Interviewer: The target is a hemerythrin-like domain-containing protein from Caenispirillum salinarum.

Target sequence: MSQDVYELMRRDHAFILAGIEQILEHTNGDTARRVKHFRDVKQTFDTLQNFEEQEFYPAARRATGLDAEIDDDMEALDEARGILTSMDGLSPESSEFMEAAQRLHANFRWHADHEERALWNQAKEKLPHETVQKLGDEYARRKGLPLT

Starting binder: MELDEDFYRLKDRKKGLYIRAQIEYKGKYYVRVRARDEEIFEELIEFLEKNNIKNFKEKHKFSALYMYFLYDRKEDFKKLIDVLERFIEELKKR

Structure prediction before any mutation:
């Protein structure tokens, strides 16, 4: 069964946002749960960013010519990575960690909404079917999912 | 003020100033400013201070200058948006 690259990426967008929301929900709560969600968010984000920048964005740029939109999405991903990196140096119990989690949620939600509405509609129209299939297989491989 | 799916944006691509504002998770109000030009960024800081806006954080990452605001109150958010809009209007006069 073929893996739909847009569905795979959408699921990871939702997973990242939900994970950050779990961090934010436990403001007076279990530090171990914050650490777990933070680790899961980082791992999923790293896979997504690497795939998008190495595979998806180059193909989408060639097919759509939406350089400004793709540059905006790449800038948002770089900002999110910077926030994640700063959080590695913060105590998960600290107000600084929680403020960073809030900023991360804001930045990533903007990225996900912008990418899904501005870029993906054009990419779906313009990317060749074989290219979309290869992208889906590559993302599934990076996620450790069964290949089709 | 009406927000779209990205909530609210102000920008001046000629001056390299990009402002993003959104209603965020758990009733927070988020504003992020990105600037390409250090002089414009410093002018903005001075303008904010003259208008009694002082609760922001600066980040200098890579080749970009950032400032961000996280508010609990809608009134503080609306005040900031008004100040930022005035700053953009002043830039347009150049």
């Amino acid at each position: 069964m073929s893996q739909d690259v847009y569905e795979l990426m959408r699921r990871d967008h939702a997973f990242i946002l939900a994970g950050i929301e779990q961090i934010l929900e436990h403001t007076n709560g279990d530090t171990a749960r914050r650490v777990k969600h933070f680790r899961d968010v980082k791992q999923t984000f790293d896979t997504l960013q690497n795939f998008e920048e190495q595979e998806f964005y180059p193909a989408a740029r060639r097919a759509t010519g939406l350089d400004a939109e793709i540059d905006d999405d790449m800038e948002a991903l770089d900002e999110a990575r910077g926030i994640l990196t700063s959080m590695d140096g913060l105590s998960p119990e600290s107000s600084e960690f929680m403020e960073a989690a809030q900023r991360l949620h804001a930045n990533f939600r903007w990225h996900a909404d912008h990418e899904e509405r501005a870029l993906w509609n054009q990419a779906k129209e313009k990317l060749p079917h074989e290219t979309v299939q290869k992208l889906g297989d590559e993302y599934a491989r990076r996620k450790g999912l069964p290949l089709t | 003020m009406e927000l779209d799916e990205d909530f609210y944006r102000l920008k001046d691509r000629k001056k390299g100033l990009y402002i993003r504002a959104q209603i965020e998770y758990k009733g927070k109000y988020y504003v992020r400013v990105r600037a390409r030009d250090e002089e414009i960024f410093e002018e903005l800081i001075e303008f904010l201070e003259k208008n009694n806006i002082k609760n922001f954080k600066e980040k200098h990452k890579f080749s970009a200058l950032y400032m961000y605001f996280l508010y609990d109150r809608k009134e503080d958010f609306k005040k900031l948006i008004d100040v930022l809009e005035r700053f953009i209007e002043e830039l347009k006069k150049r």

All structures and binding effects here are computed predictions, not measurements.

Assume the binder takes I23P and F62N. In strand 2, I23 hydrogen-bonds through its backbone to target R109, while F62, in a loop, has no steady contact. Is binding predicted to drop?

Designer: Yes, it's predicted to drop. The pose shifts, P23 only grazes R109, and binder F7 and E24 lose their contacts with target R109 and H105, respectively. N62 stays clear of the target. Proline fits strands poorly, which makes it a suspect, though the mutations came together.

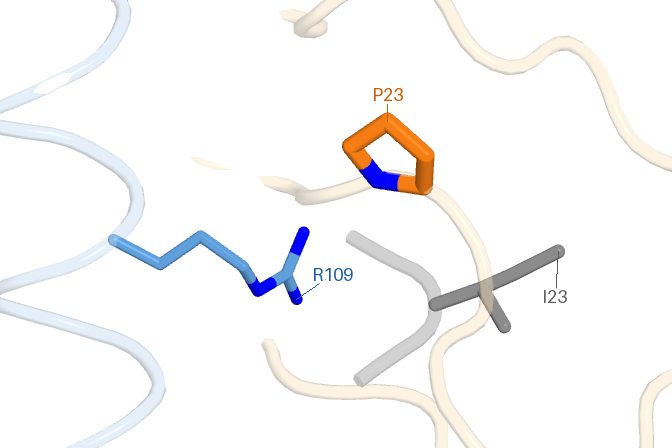
I23P beside target R109, with the old side chain gray, the new one orange and target residues blue. Only one of the repeated predictions is pictured each time, with dashes for its possible hydrogen bonds; the text goes by what most predictions agree on, which may be fewer bonds.

Interviewer: Binder Q22, in strand 2, rests on target A106 and hydrogen-bonds to its backbone. L44, in helix 1, has no steady contact. Do Q22N and L44A impair binding?

Designer: Yes, predicted binding is severely impaired, and no reliable pose emerges. Asparagine may be too short for that bond, or alanine may weaken the binder's fold.

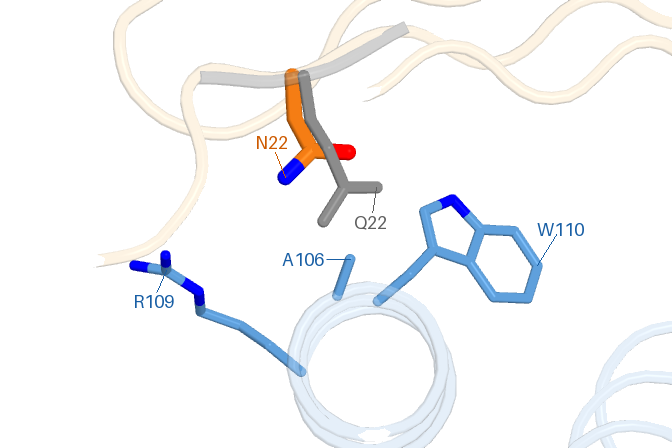
Q22N with target A106, R109 and W110.

Interviewer: Binder Y68, in strand 5, lies against target R103. Would you expect Y68E to destabilise the complex?

Designer: Yes, the complex is likely destabilised a great deal, with no dependable pose. Glutamate could in principle pair with arginine, but R103 seems to prefer a broad aromatic face.

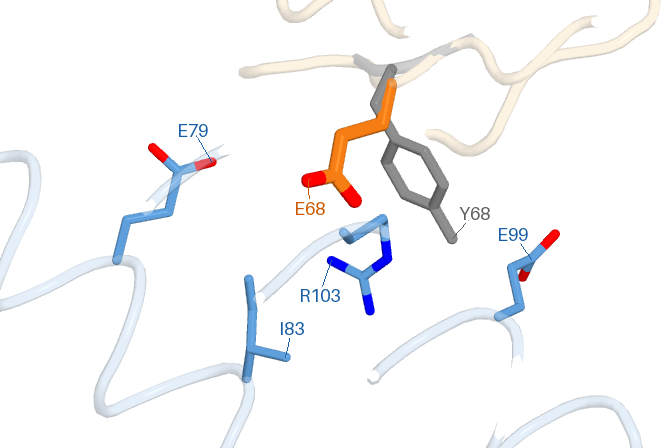
Y68E laid onto the parent's pose, with target E79, I83, E99 and R103.

Interviewer: On the same strand, Y66 hydrogen-bonds to target E75 and leans on E79. Tighter or looser binding after Y66D?

Designer: Looser, by prediction. D66 makes no lasting contact, although binder R9 and R13 gain salt bridges to target D72. Aspartate probably lacks the reach, and its charge is a poor match for two glutamates.

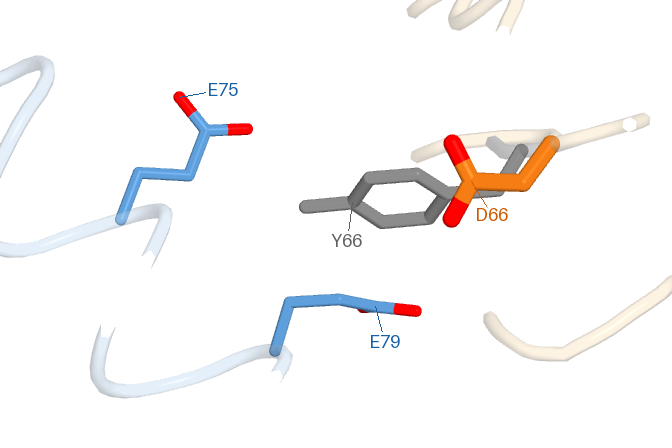
Y66D with target E75 and E79.

Interviewer: Binder F7, in strand 1, sits against target R109, as Y68 does against R103. Would a variant with F7S and Y68M beat the parent?

Designer: Probably not; it's predicted to fall far short, with no trustworthy pose. Both mutations remove a ring from an arginine. Losing that packing could explain it, but I can't divide the blame.

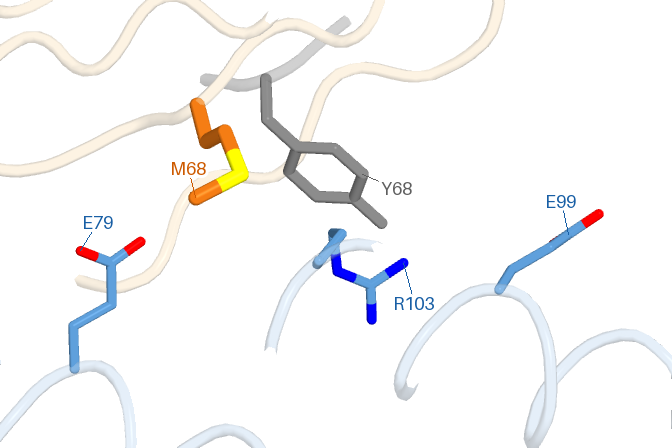
Y68M with target E79, E99 and R103.

Interviewer: Binder K61, in strand 4, has no steady target contact. Does K61M disrupt association?

Designer: No, association is predicted to improve, so this becomes the parent. M61 has no steady contact here either. Binder R9 gains a salt bridge to target D72, and Y68 a hydrogen bond to target E79, while Y66 loses its bond to target E75. The benefit may be indirect, as methionine sits comfortably in strands.

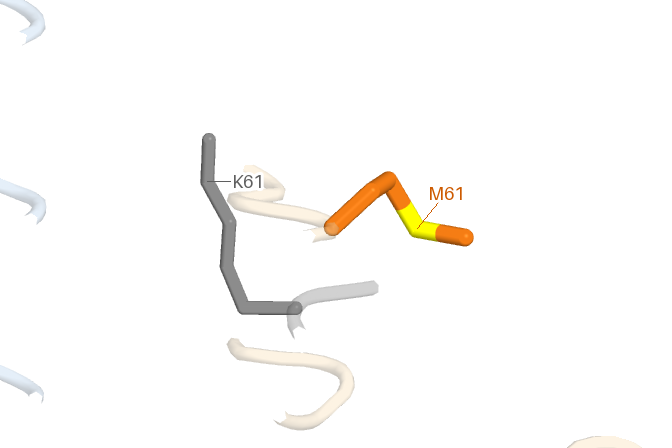
K61M, with no target residue close enough to draw.

Interviewer: Assume Q22M replaces the glutamine bonded to target A106's backbone. Is binding predicted to drop?

Designer: Yes, steeply, and the binder can't be placed with confidence. Methionine is similar in length but has no amide, which suggests that the hydrogen bond matters more than filling the space.

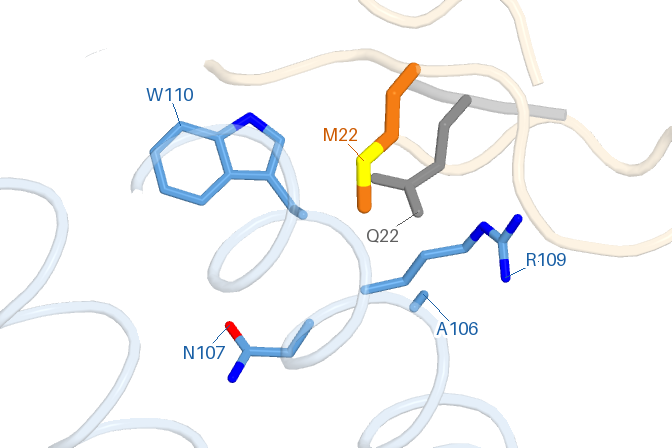
Q22M with target A106, N107, R109 and W110.

Interviewer: Now pair Q22N, at that same A106 contact, with H60E in strand 4, where the histidine has no steady target partner. Does that impair binding?

Designer: Yes, heavily, according to the prediction. N22 loses A106 and only brushes target R109, and E60 finds no partner. Binder M61 settles against target E79, but R32 stops packing there and R9 loses its salt bridge. The shorter amide looks suspect, though it isn't isolated here.

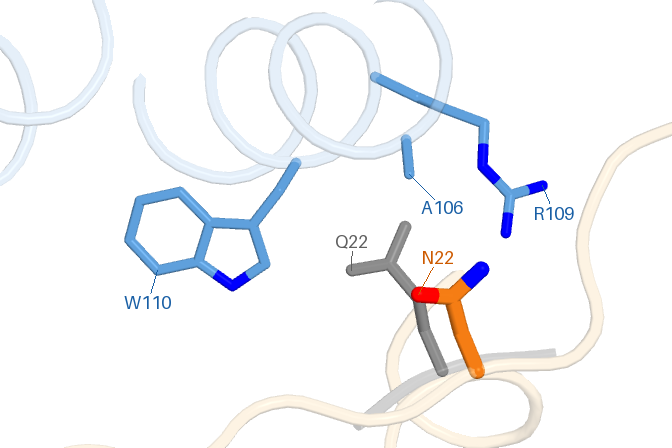
Q22N with target A106, R109 and W110.

Interviewer: Binder R9, in strand 1, forms a salt bridge with target D72 and lies against W110. Would you expect R9G to destabilise the complex?

Designer: No, the complex is likely stabilised, and R9G joins K61M in the parent. G9 makes no steady contact and nothing is gained elsewhere, so the contacts don't explain the improvement.

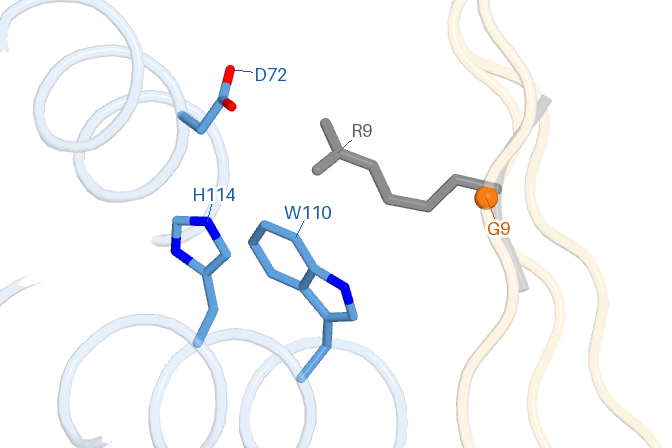
R9G with target D72, W110 and H114.

Interviewer: Binder R34, in strand 3, packs against target E75 and forms a salt bridge with it. L70, in strand 5, touches target Q102. Tighter or looser after R34Y and L70M?

Designer: Much looser in the prediction, with no convincing pose. Tyrosine removes a positive charge facing an acidic patch, and methionine may fit Q102 less well. Either could be responsible.

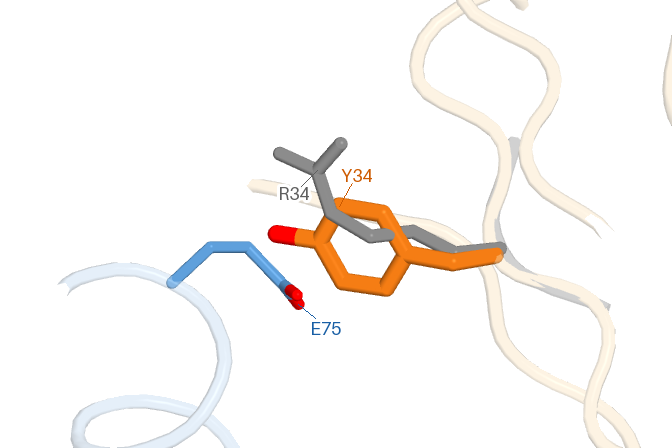
R34Y laid onto the parent's pose, with target E75.

Interviewer: Binder E24, in strand 2, touches target H105 and A106, hydrogen-bonds to H105 and forms a salt bridge with R109. Y66 again bonds to target E75 and rests on E79. Would E24D with Y66V beat the parent?

Designer: Probably not; predicted binding falls well short. D24 keeps those contacts and adds hydrogen bonds to target Q102 and the A106 backbone, while V66 loses touch with the target. As with Y66D, a short side chain may not span the gap, though I can't clear E24D.

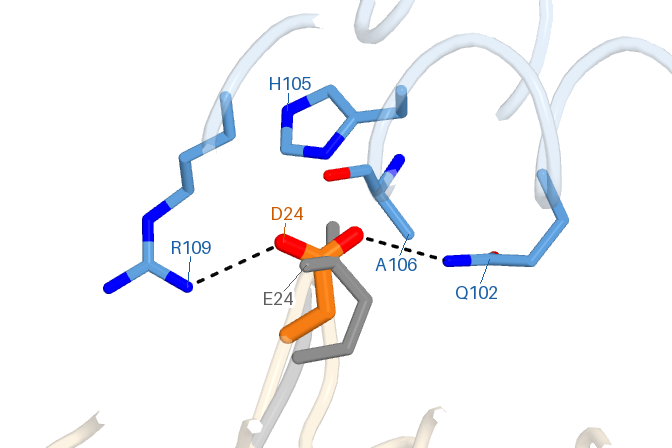
E24D with target Q102, H105, A106 and R109.

Interviewer: The binder's own D72 and F62 both sit in loops without steady target contacts. Do F62N and D72S disrupt association?

Designer: No, association is predicted to be promoted, and both are carried forward. N62 hydrogen-bonds to the backbone of target D78, and binder E24 gains a bond to the backbone of target A106. S72 stays out of contact. The new amide may anchor its loop, but neither mutation appears alone, and F62N was also in the weaker I23P variant.

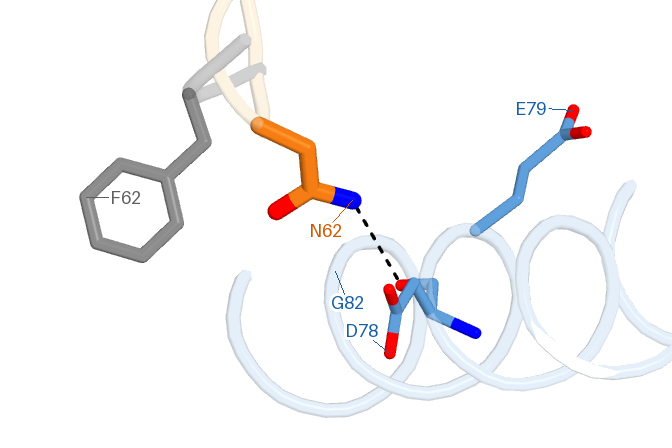
F62N with target D78, E79 and G82.

Interviewer: Assume Q22N alone is introduced into this parent, where Q22 still bonds to target A106. Is binding predicted to drop?

Designer: Yes, sharply. N22 merely skims target A106 and R109, and the hydrogen bond is gone. Together with Q22M, this suggests the position needs both glutamine's length and its amide.

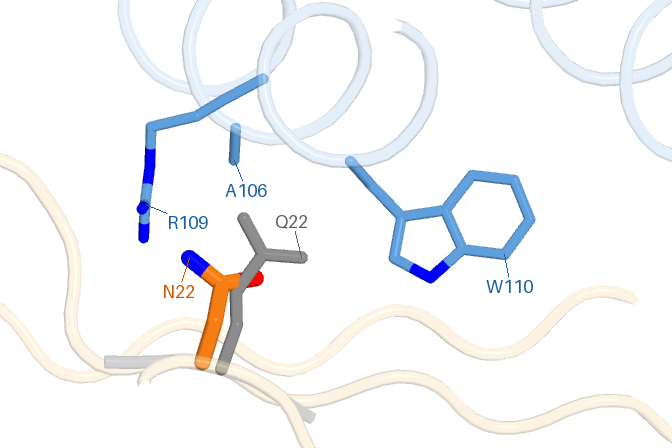
Q22N with target A106, R109 and W110.

Interviewer: Does combining G9L with Q22N impair binding? Binder G9 has no steady contact, and Q22 holds target A106.

Designer: Yes, modelled binding is badly impaired. L9 hardly reaches target W110, N22 just grazes R109, and binder R20 loses its salt bridge to target E75. Q22N alone causes a large drop, so this says little about leucine.

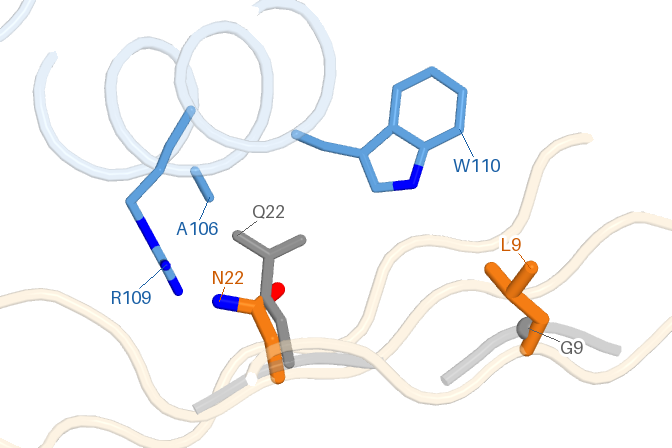
Q22N and G9L with target A106, R109 and W110.

Interviewer: Binder R20, in strand 2, forms salt bridges with target E75 and E79, hydrogen-bonds to N107 and lies against W110. Would you expect R20V to destabilise the complex?

Designer: Yes, it's likely destabilised. V20 keeps only the W110 packing. Binder R32 and Y66 also lose their bonds to target E75, though R36 gains a salt bridge there. Arginine probably suits this spot because it serves both the tryptophan and the acids.

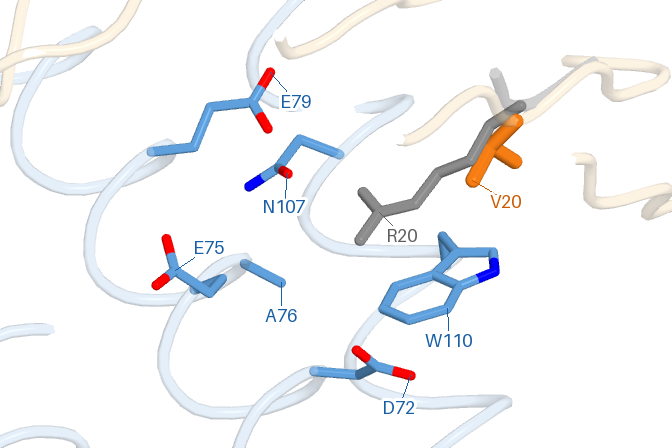
R20V with target D72, E75, A76, E79, N107 and W110.

Interviewer: Binder F7 now packs against target R109, W110 and D113, and Q22 bonds to A106. Tighter or looser after F7L with Q22N?

Designer: Far looser, as predicted binding goes. L7 makes only glancing contact with R109 and D113, and N22 has no steady partner. Binder D6 and R20 lose salt bridges to target R109 and E75, and E24 loses its bond to the A106 backbone. Leucine seems to cover less surface than the ring, but Q22N could account for the drop.

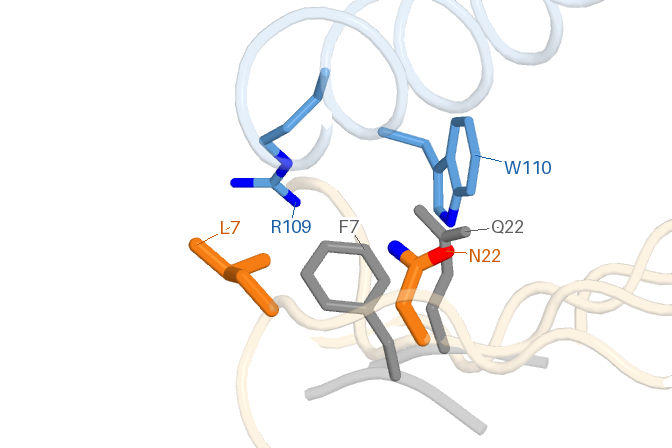
F7L and Q22N with target R109 and W110, the parent laid onto the new pose.

Interviewer: Which design comes out best?

Designer: The one carrying R9G, K61M, F62N and D72S. It's predicted to bind far better than the start, with a confidently modelled interface in which M61 now rests on target E79 and G82.

Final binder: MELDEDFYGLKDRKKGLYIRAQIEYKGKYYVRVRARDEEIFEELIEFLEKNNIKNFKEKHMNSALYMYFLYSRKEDFKKLIDVLERFIEELKKR

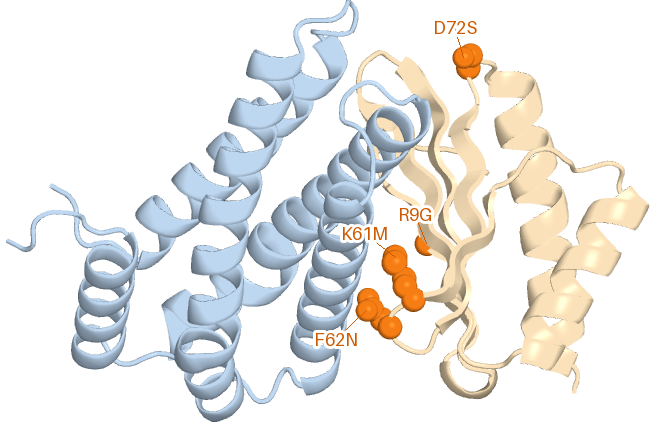
The whole final complex, with the target pale blue, the binder pale orange and side chains that differ from the start as orange spheres.

Interviewer: What does this target want from a binder?

Designer: The predictions favor a sheet laid across its helices, anchored by strand 2. Binder position 22 needs glutamine to reach the backbone of target A106. Beside it, I23's backbone and E24's acid hold target R109, while Y25 rests on target E21, L24 and H105.

The acidic patch at target E75 and E79 favors long, positive side chains, supplied by binder R20, R32 and R34, along with Y66's hydroxyl. The target's arginines appear to favor aromatic rings: binder Y68 on R103 and, less certainly, F7 on R109. At the edges, the predictions favor glycine at binder position 9, methionine at 61, and N62 together with S72.

They argue against shortening Q22 or removing its amide, putting acids at 66 or 68, replacing R20 with a small hydrophobic residue and, more tentatively, placing proline in strand 2.